Mutations in a minibinder against the ribonuclease P protein component of Erysipelothrix sp.

Target sequence: MKKERRIKRADEFQGIIKKRNSELNSKFVIYHVPKQESYARVGVSVGKKLGNAVLRNKVKRQLRMMIQDIYQKSYSFDSVVIVRSKYFKSDYASNKQELNELFDYIEQRRYANAKIK

Starting binder sequence: MSEELRLVRRMAEALERIFAEDRELREMIAEARRDAEEEARRGRRREIISIGFYLIYIYDVFSGKKYEEEYELADEFEEAAQ

Modelled complex:
Amino acid sequence: MKKERRIKRADEFQGIIKKRNSELNSKFVIYHVPKQESYARVGVSVGKKLGNAVLRNKVKRQLRMMIQDIYQKSYSFDSVVIVRSKYFKSDYASNKQELNELFDYIEQRRYANAKIK
Amino acid sequence: MSEELRLVRRMAEALERIFAEDRELREMIAEARRDAEEEARRGRRREIISIGFYLIYIYDVFSGKKYEEEYELADEFEEAAQ
Repeated sequence: MKKERRIKRADEFQGIIKKRNSELNSKFVIYHVPKQESYARVGVSVGKKLGNAVLRNKVKRQLRMMIQDIYQKSYSFDSVVIVRSKYFKSDYASNKQELNELFDYIEQRRYANAKIK
Repeated sequence: MSEELRLVRRMAEALERIFAEDRELREMIAEARRDAEEEARRGRRREIISIGFYLIYIYDVFSGKKYEEEYELADEFEEAAQ
């Protein structure tokens, strides 16, 4: 995934999470806000209680690969993707499918159909 | 009362103590707690779960020190939220 599309700074993470607009499934929680650039940006968070730094960095790399493939579609929101512990109970392909479904759900329900109140 | 709401209350109380000198974080945590109470009254379990993870990640982002009690509460919450 291109580095410009990554959310890396703590203040940017805080800004997205602070809005508390989220959707979740058994493996992920995704916080989202309308995108600020012409392209969607994504940050990845793997909590410290889930494992040591080596494991957390491995999971972050896996998620960035999934997102690179998923982001061949265009999305209307910036996001922070938070990993839940059940991520470790499934293989890469299953986790990627569930992540993709959650991204598509957010787009369809929050940005394509529900953005007008 | 759901187990998720009970754990959100406990996590919020712990975080308010940890961040007692940070007014902005205290206000964010208090608002999240009030919202969890309201979502529980509306029967919206998924929103309570989302708020629980919000509190866990406030701790991960803003804490420079690891508190064993917070990780025990976070583990209990994640088990209940399954």

The target site combines a helical stretch (Phe13, Gln14, Ile17, Lys18) with strands (Ser22 to Leu24, Val29, Tyr31, Ser45, Ile82), along with Arg20, Lys49 and Arg84 to Lys86. All structures and binding effects come from computer models, not measurement. The helical, 82-residue starting binder has no reliable modelled placement. Below, mutated residues belong to the binder and their contact partners to the target.

Round 1 mutates glutamate 24 to serine, phenylalanine 53 to glutamate and alanine 81 to valine. As far as binding goes, the set is predicted to be detrimental. Neither version docks convincingly, so contacts cannot explain why, and the starting design remains the running best.

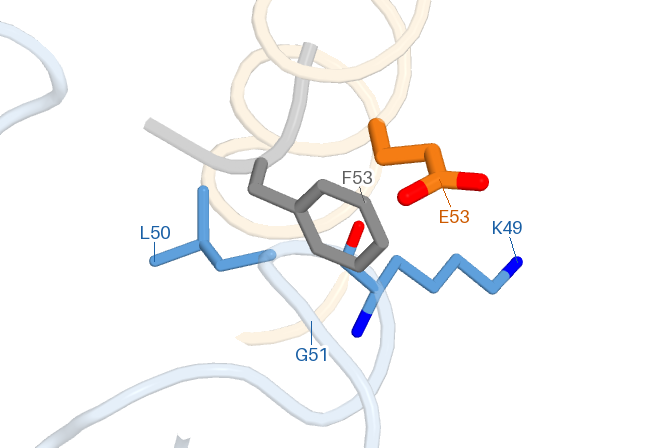
Phenylalanine 53 to glutamate near target Lys49, Leu50 and Gly51, with the old binder overlaid on the new pose (old side chain gray, new orange, target residues blue). The close-ups each come from a single predicted structure, whose polar contacts are dashed; the discussion ignores those that don't recur across predictions.

Against the running best, tyrosine 54 to phenylalanine with valine 61 to phenylalanine (round 2) likely wins on predicted binding and is kept. A defined complex emerges: on the third helix, Phe54 rests against Ile17 and makes a backbone hydrogen bond to Tyr31, while Phe61 covers Ala10 and Phe13. Both rings plausibly suit this nonpolar patch.

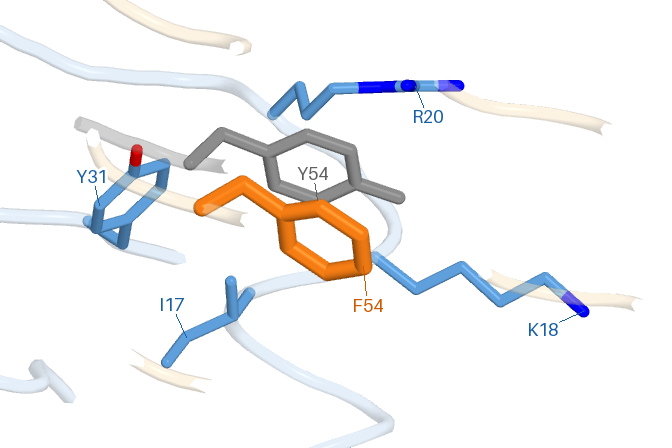
Tyrosine 54 to phenylalanine, with target Ile17, Lys18, Arg20 and Tyr31.

Round 3 combines isoleucine 49 to leucine, tyrosine 57 to histidine and phenylalanine 61 to leucine. For predicted binding, the trio is strongly beneficial and is carried forward. Leu49 settles against Leu24, which isoleucine only grazed. His57 exchanges tyrosine's contacts with Phe13, Ile17 and Ser45 for Val29 and Tyr31, keeps Ile82, and hydrogen-bonds to Tyr31. Leu61 shifts to Ile17. This rearrangement apparently outweighs three polar contacts lost elsewhere.

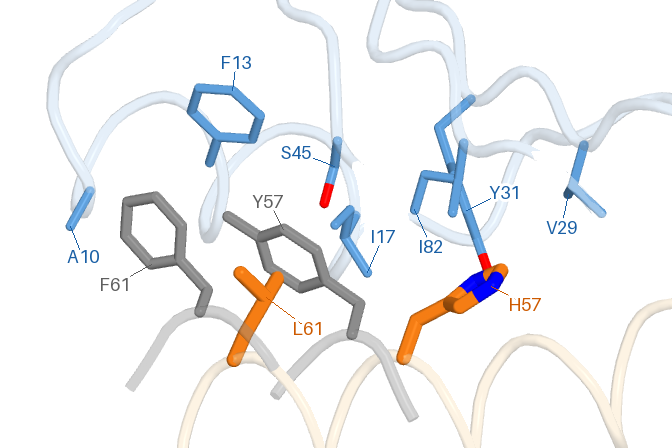
Tyrosine 57 to histidine and phenylalanine 61 to leucine, with target Phe13, Ile17, Val29, Tyr31 and Ile82.

Round 4 examines leucine 49 to isoleucine and glutamine 82 to tryptophan. Predicted binding is greatly diminished by them. The terminal Trp82 adds Arg84 to glutamine's Lys86 contact, but Ile49 pulls away from Leu24, and binder Asp60 loses a backbone hydrogen bond to target Lys48. Leucine's shape may reach Leu24 better.

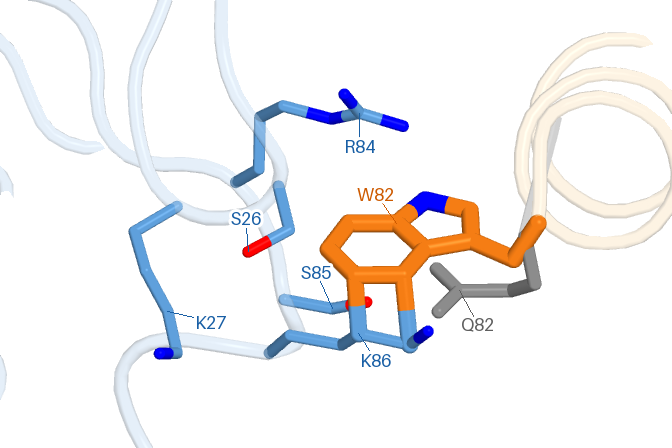
Glutamine 82 to tryptophan, with target Arg84, Ser85 and Lys86.

Per the model, phenylalanine 53 to glutamine, histidine 57 to isoleucine and phenylalanine 62 to isoleucine (round 5) probably lower affinity sharply. The binder no longer docks reliably. Three rings have gone together: Phe53 from Val29 and Arg84, His57 from its pocket beside Tyr31, and Phe62 from Gln14 and Lys18.

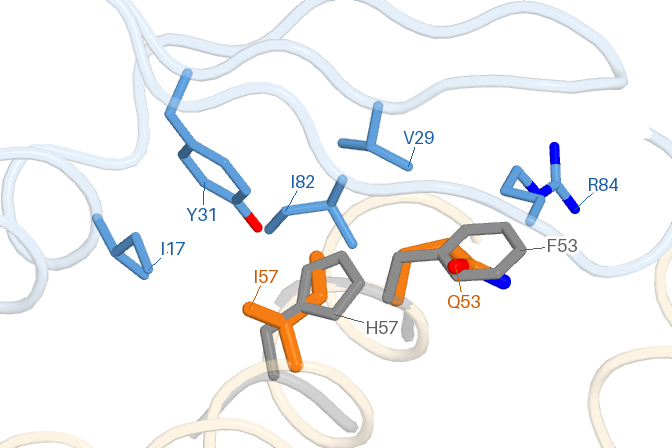
Histidine 57 to isoleucine and phenylalanine 53 to glutamine, with target Val29, Tyr31, Ile82 and Arg84.

The round 6 variant, phenylalanine 53 to glutamate with tyrosine 71 to lysine, may well bind far less tightly than the running best, as modelled. Again no dependable placement remains. Glutamate puts a charge where a ring covered Val29, and lysine replaces a tyrosine lying against Lys49, where like charges could repel.

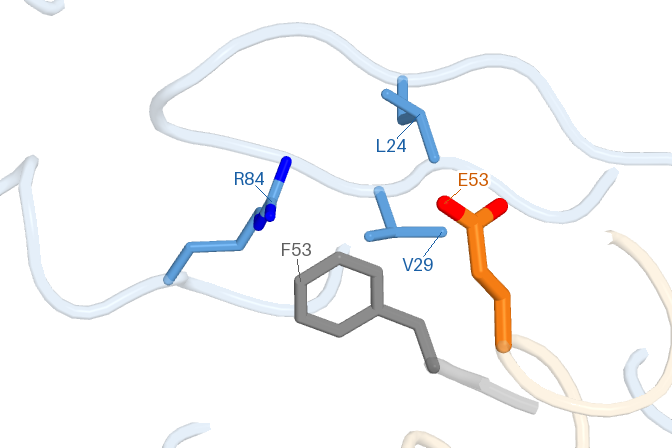
Phenylalanine 53 to glutamate, with target Leu24, Val29 and Arg84.

As far as binding goes, glutamate 24 to methionine with aspartate 75 to glutamate (round 7) is predicted to be highly detrimental. Two salt bridges dwindle to marginal contacts, from position 24 to Lys18 and from position 75 to Lys49. Methionine lacks the charge, whereas glutamate keeps it but may be too long.

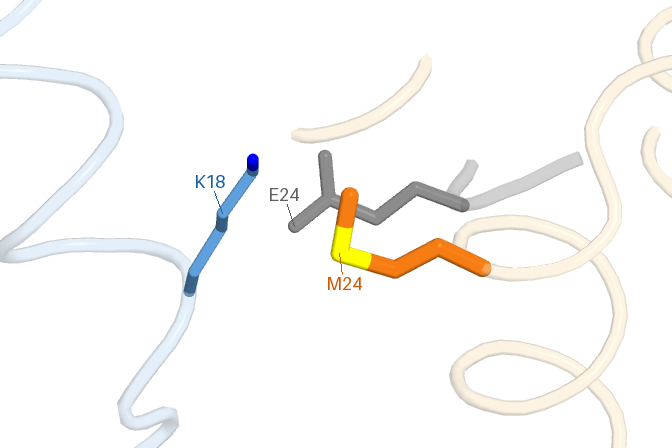
Glutamate 24 to methionine, with target Lys18.

Against the running best, glutamate 31 to aspartate with isoleucine 51 to tyrosine (round 8) likely loses heavily on predicted binding. Position 31 still only brushes Arg20, while Tyr51 leans on that arginine more fully than isoleucine did. These contacts do not explain the loss.

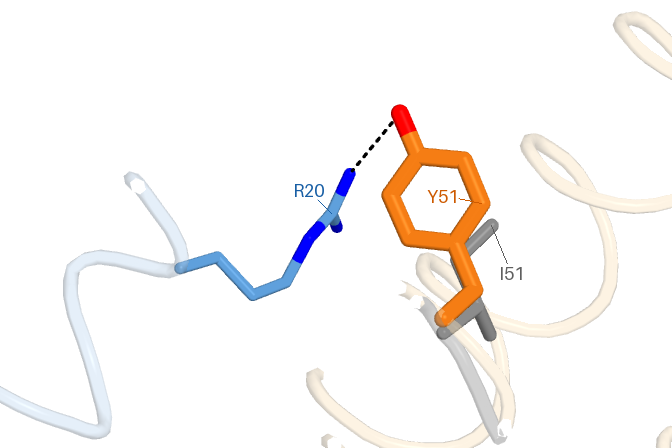
Isoleucine 51 to tyrosine, with target Arg20.

Round 9 changes phenylalanine 53 to aspartate and phenylalanine 62 to glutamine. For predicted binding, the pair is strongly detrimental. Asp53 keeps Val29 and forms a salt bridge with Arg84, but Gln62 leaves Lys18 and scarcely reaches Gln14. Binder Glu24 also loses its bridge to target Lys18. The new charge pair seems a poor exchange for two rings.

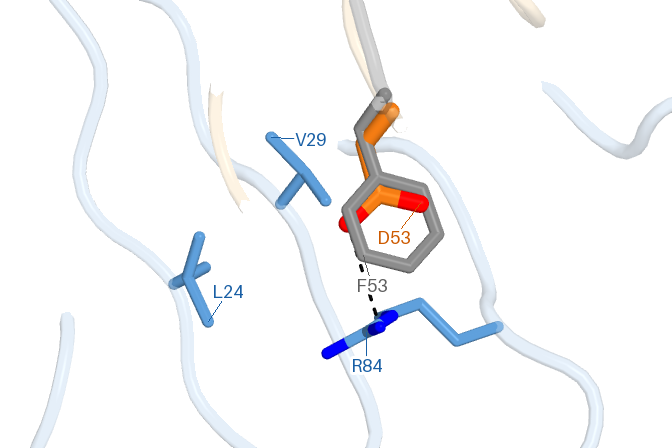
Phenylalanine 53 to aspartate, with target Leu24, Val29 and Arg84.

Round 10 examines serine 50 to glutamine and leucine 61 to phenylalanine. Predicted binding is enhanced, and both are retained. Where serine hardly reached the strand, the longer Gln50 hydrogen-bonds to the Ser22 backbone and lies against Leu24. Phe61 extends beyond Ile17 to Phe13 and Ile82 and adds a backbone hydrogen bond to Gln14, apparently filling this hydrophobic patch more fully.

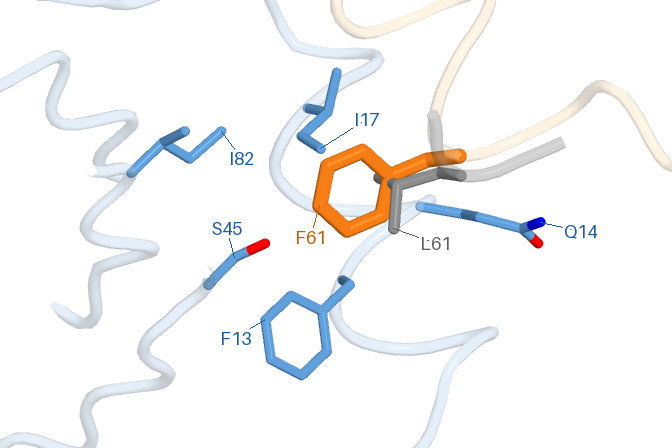
Leucine 61 to phenylalanine, with target Phe13, Gln14, Ile17 and Ile82.

Per the model, isoleucine 51 to tryptophan and glutamine 82 to glutamate (round 11) probably lower affinity. Trp51 stacks against Arg20, and Glu82 trades hydrogen bonds to Ser85 and Lys86 for a Lys86 salt bridge. Salt bridges elsewhere rearrange, and binder Asp35 stops packing on target Arg20, suggesting that added bulk displaces existing contacts.

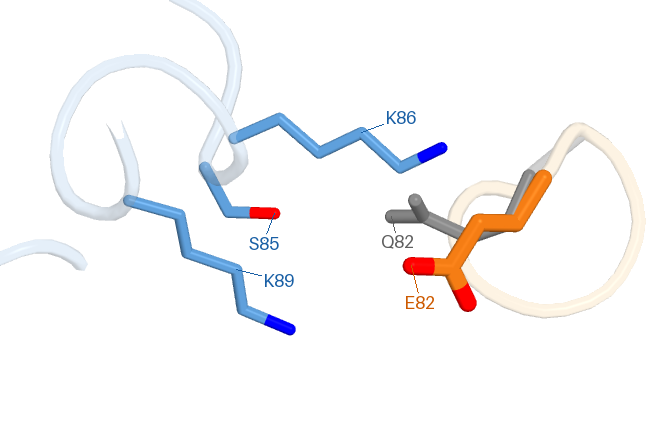
Glutamine 82 to glutamate, with target Ser85, Lys86 and Lys89.

The round 12 variant, with arginine 46 to methionine, glutamate 78 to aspartate and alanine 81 to phenylalanine, may well bind less tightly than the running best, as modelled. Met46 cannot make arginine's salt bridge to Glu23 or its hydrogen bond to the Leu24 backbone. Asp78 switches salt-bridge partner from Arg84 to Lys49, and Phe81 gains a backbone hydrogen bond to Arg84, seemingly without compensating.

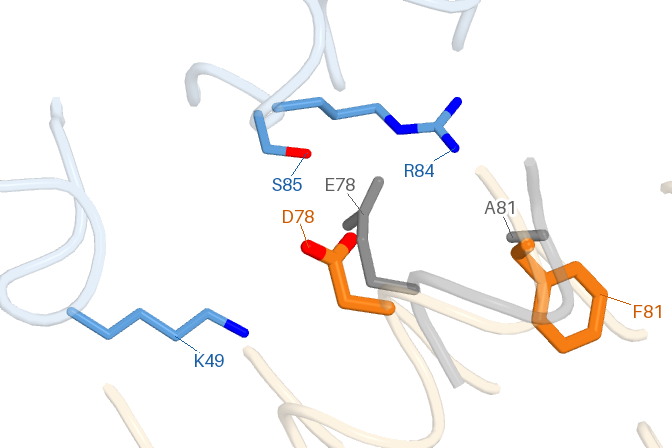
Glutamate 78 to aspartate and alanine 81 to phenylalanine, with target Lys49, Arg84 and Ser85.

As far as binding goes, phenylalanine 53 to histidine with phenylalanine 54 to valine (round 13) is predicted to be very detrimental. His53 keeps Val29 and gains a backbone hydrogen bond to Tyr31 but releases Arg84. Val54 touches Arg20 and Tyr31 but loses Ile17 and its own hydrogen bond. The smaller side chains probably cover too little nonpolar surface.

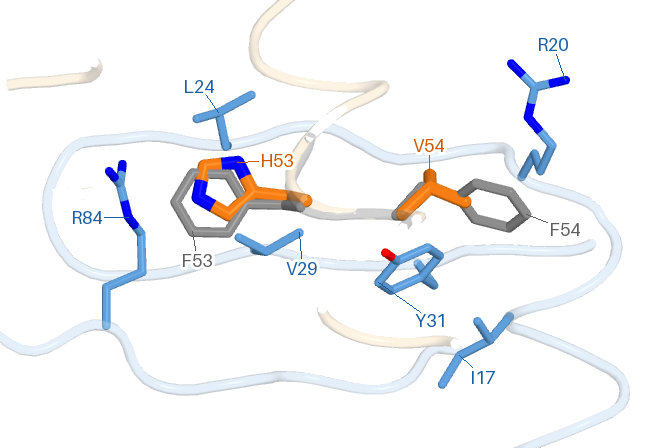
Phenylalanine 54 to valine and phenylalanine 53 to histidine, with target Ile17, Arg20, Val29, Tyr31 and Arg84.

Against the running best, histidine 57 to tyrosine with phenylalanine 61 to leucine (round 14) likely loses by a wide margin on predicted binding. Tyr57 retains only Ile82, forfeiting Val29 and the Tyr31 hydrogen bond, and Leu61 merely skims Ile17. Leucine was tolerated alongside histidine in round 3, so the tyrosine may be the poorer fit.

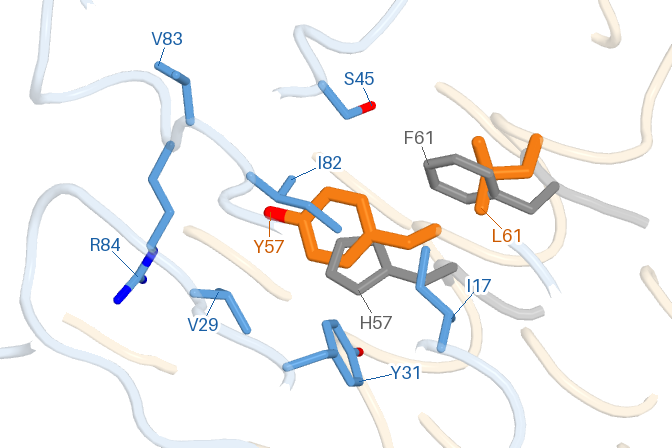
Histidine 57 to tyrosine and phenylalanine 61 to leucine, with target Ile17, Val29, Tyr31 and Ile82.

Round 15 introduces leucine 25 to glutamate and phenylalanine 53 to tryptophan. For predicted binding, the combination is detrimental. Glu25 loses leucine's faint touch on Lys18. Trp53 preserves the Val29 and Arg84 contacts, but binder Phe54 loses its hydrogen bond to target Tyr31 and binder Phe62 leaves target Lys18, perhaps because the larger ring shifts the helix.

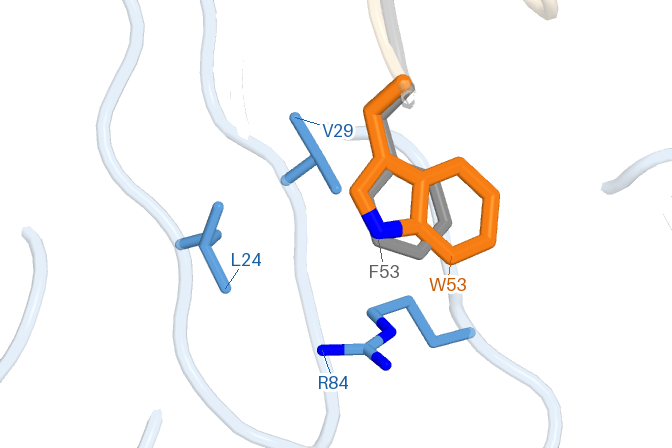
Phenylalanine 53 to tryptophan, with target Leu24, Val29 and Arg84.

Round 16 examines arginine 46 to tyrosine and tyrosine 71 to aspartate. Predicted binding is enhanced, and both are kept. Tyr46 replaces the Glu23 salt bridge with a hydrogen bond, preserves the bond to the Leu24 backbone, and lays its ring on Leu24, which binder Phe53 now also contacts. Asp71 gives up only a glancing contact with Lys49. Better burial of Leu24 may underlie the gain.

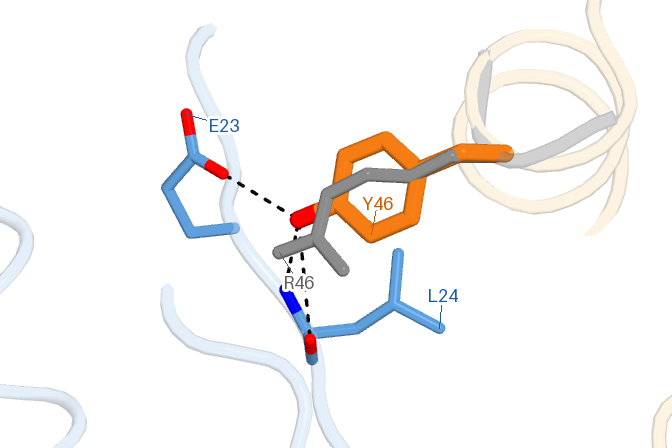
Arginine 46 to tyrosine, with target Glu23 and Leu24.

Per the model, tyrosine 46 to glutamate, glutamine 50 to tyrosine and alanine 74 to glutamate (round 17) probably lower affinity. Glu46 makes no lasting contact, possibly repelled by Glu23. Tyr50 spreads over Ser22 to Leu24 and hydrogen-bonds to Glu23 instead of the Ser22 backbone. Glu74 turns a faint Lys49 contact into a salt bridge, yet these additions appear insufficient.

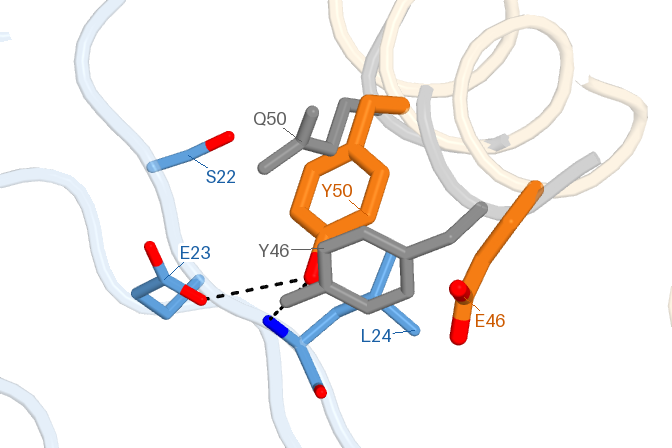
Glutamine 50 to tyrosine and tyrosine 46 to glutamate, with target Ser22, Glu23 and Leu24.

The round 18 variant, with methionine 28 to phenylalanine, histidine 57 to aspartate and phenylalanine 62 to methionine, may well bind far less tightly than the running best, as modelled. Phe28 still meets Lys18, and Met62 still meets Gln14 and Lys18. Asp57 keeps Ile82 and the Tyr31 hydrogen bond but loses Val29, and its charge may be costly among nonpolar neighbours.

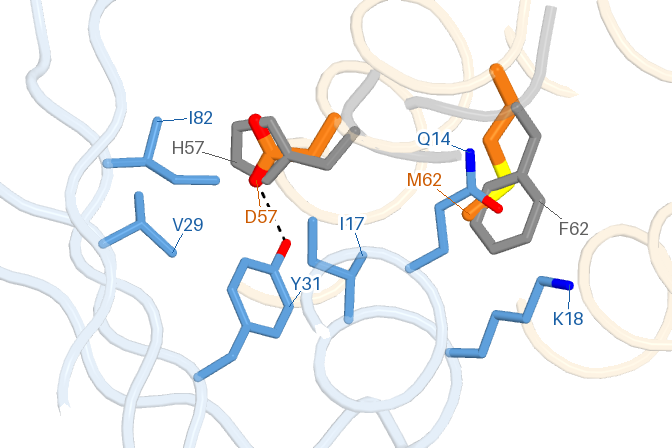
Histidine 57 to aspartate and phenylalanine 62 to methionine, with target Gln14, Lys18, Val29, Tyr31 and Ile82.

The best design overall comes from round 16. It has a confidently modelled interface and is predicted to bind far better than the starting design.

Final binder sequence: MSEELRLVRRMAEALERIFAEDRELREMIAEARRDAEEEARRGRRYEILQIGFFLIHIYDFFSGKKYEEEDELADEFEEAAQ

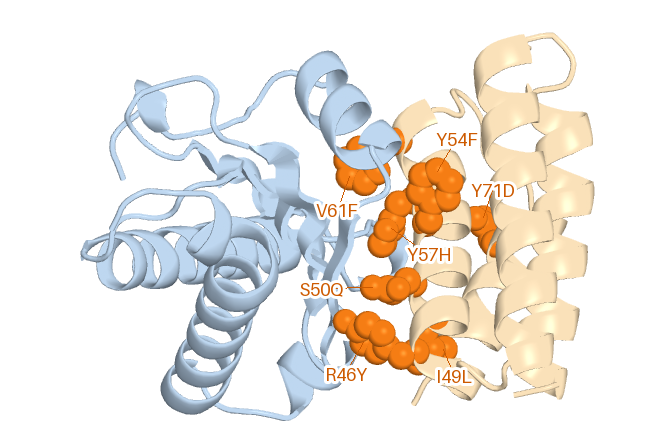
The final complex, with the target pale blue, the binder pale orange and side chains that differ from the start as orange spheres.

Because mutations were always combined, individual preferences remain inferences. The predictions favor a ring-rich face on the binder's third helix: Phe53 over target Leu24, Val29 and Arg84, Phe54 against target Ile17 and Arg20, Phe61 on target Phe13, Ile17 and Ile82, and Phe62 on target Gln14 and Lys18. Among them, binder His57 supplies a compact ring that hydrogen-bonds to target Tyr31. Along the target's Ser22 to Leu24 strand, they favor binder Tyr46 and Gln50, which combine hydrogen bonding with packing, supported by binder Leu49. At the rim, they favor binder Glu24, Asp35 and Asp75 paired with target Lys18, Arg20 and Lys49, respectively. They disfavor charged or smaller replacements for the central rings, larger rings at binder positions 51, 53 and 57, and new salt bridges gained at the expense of existing packing.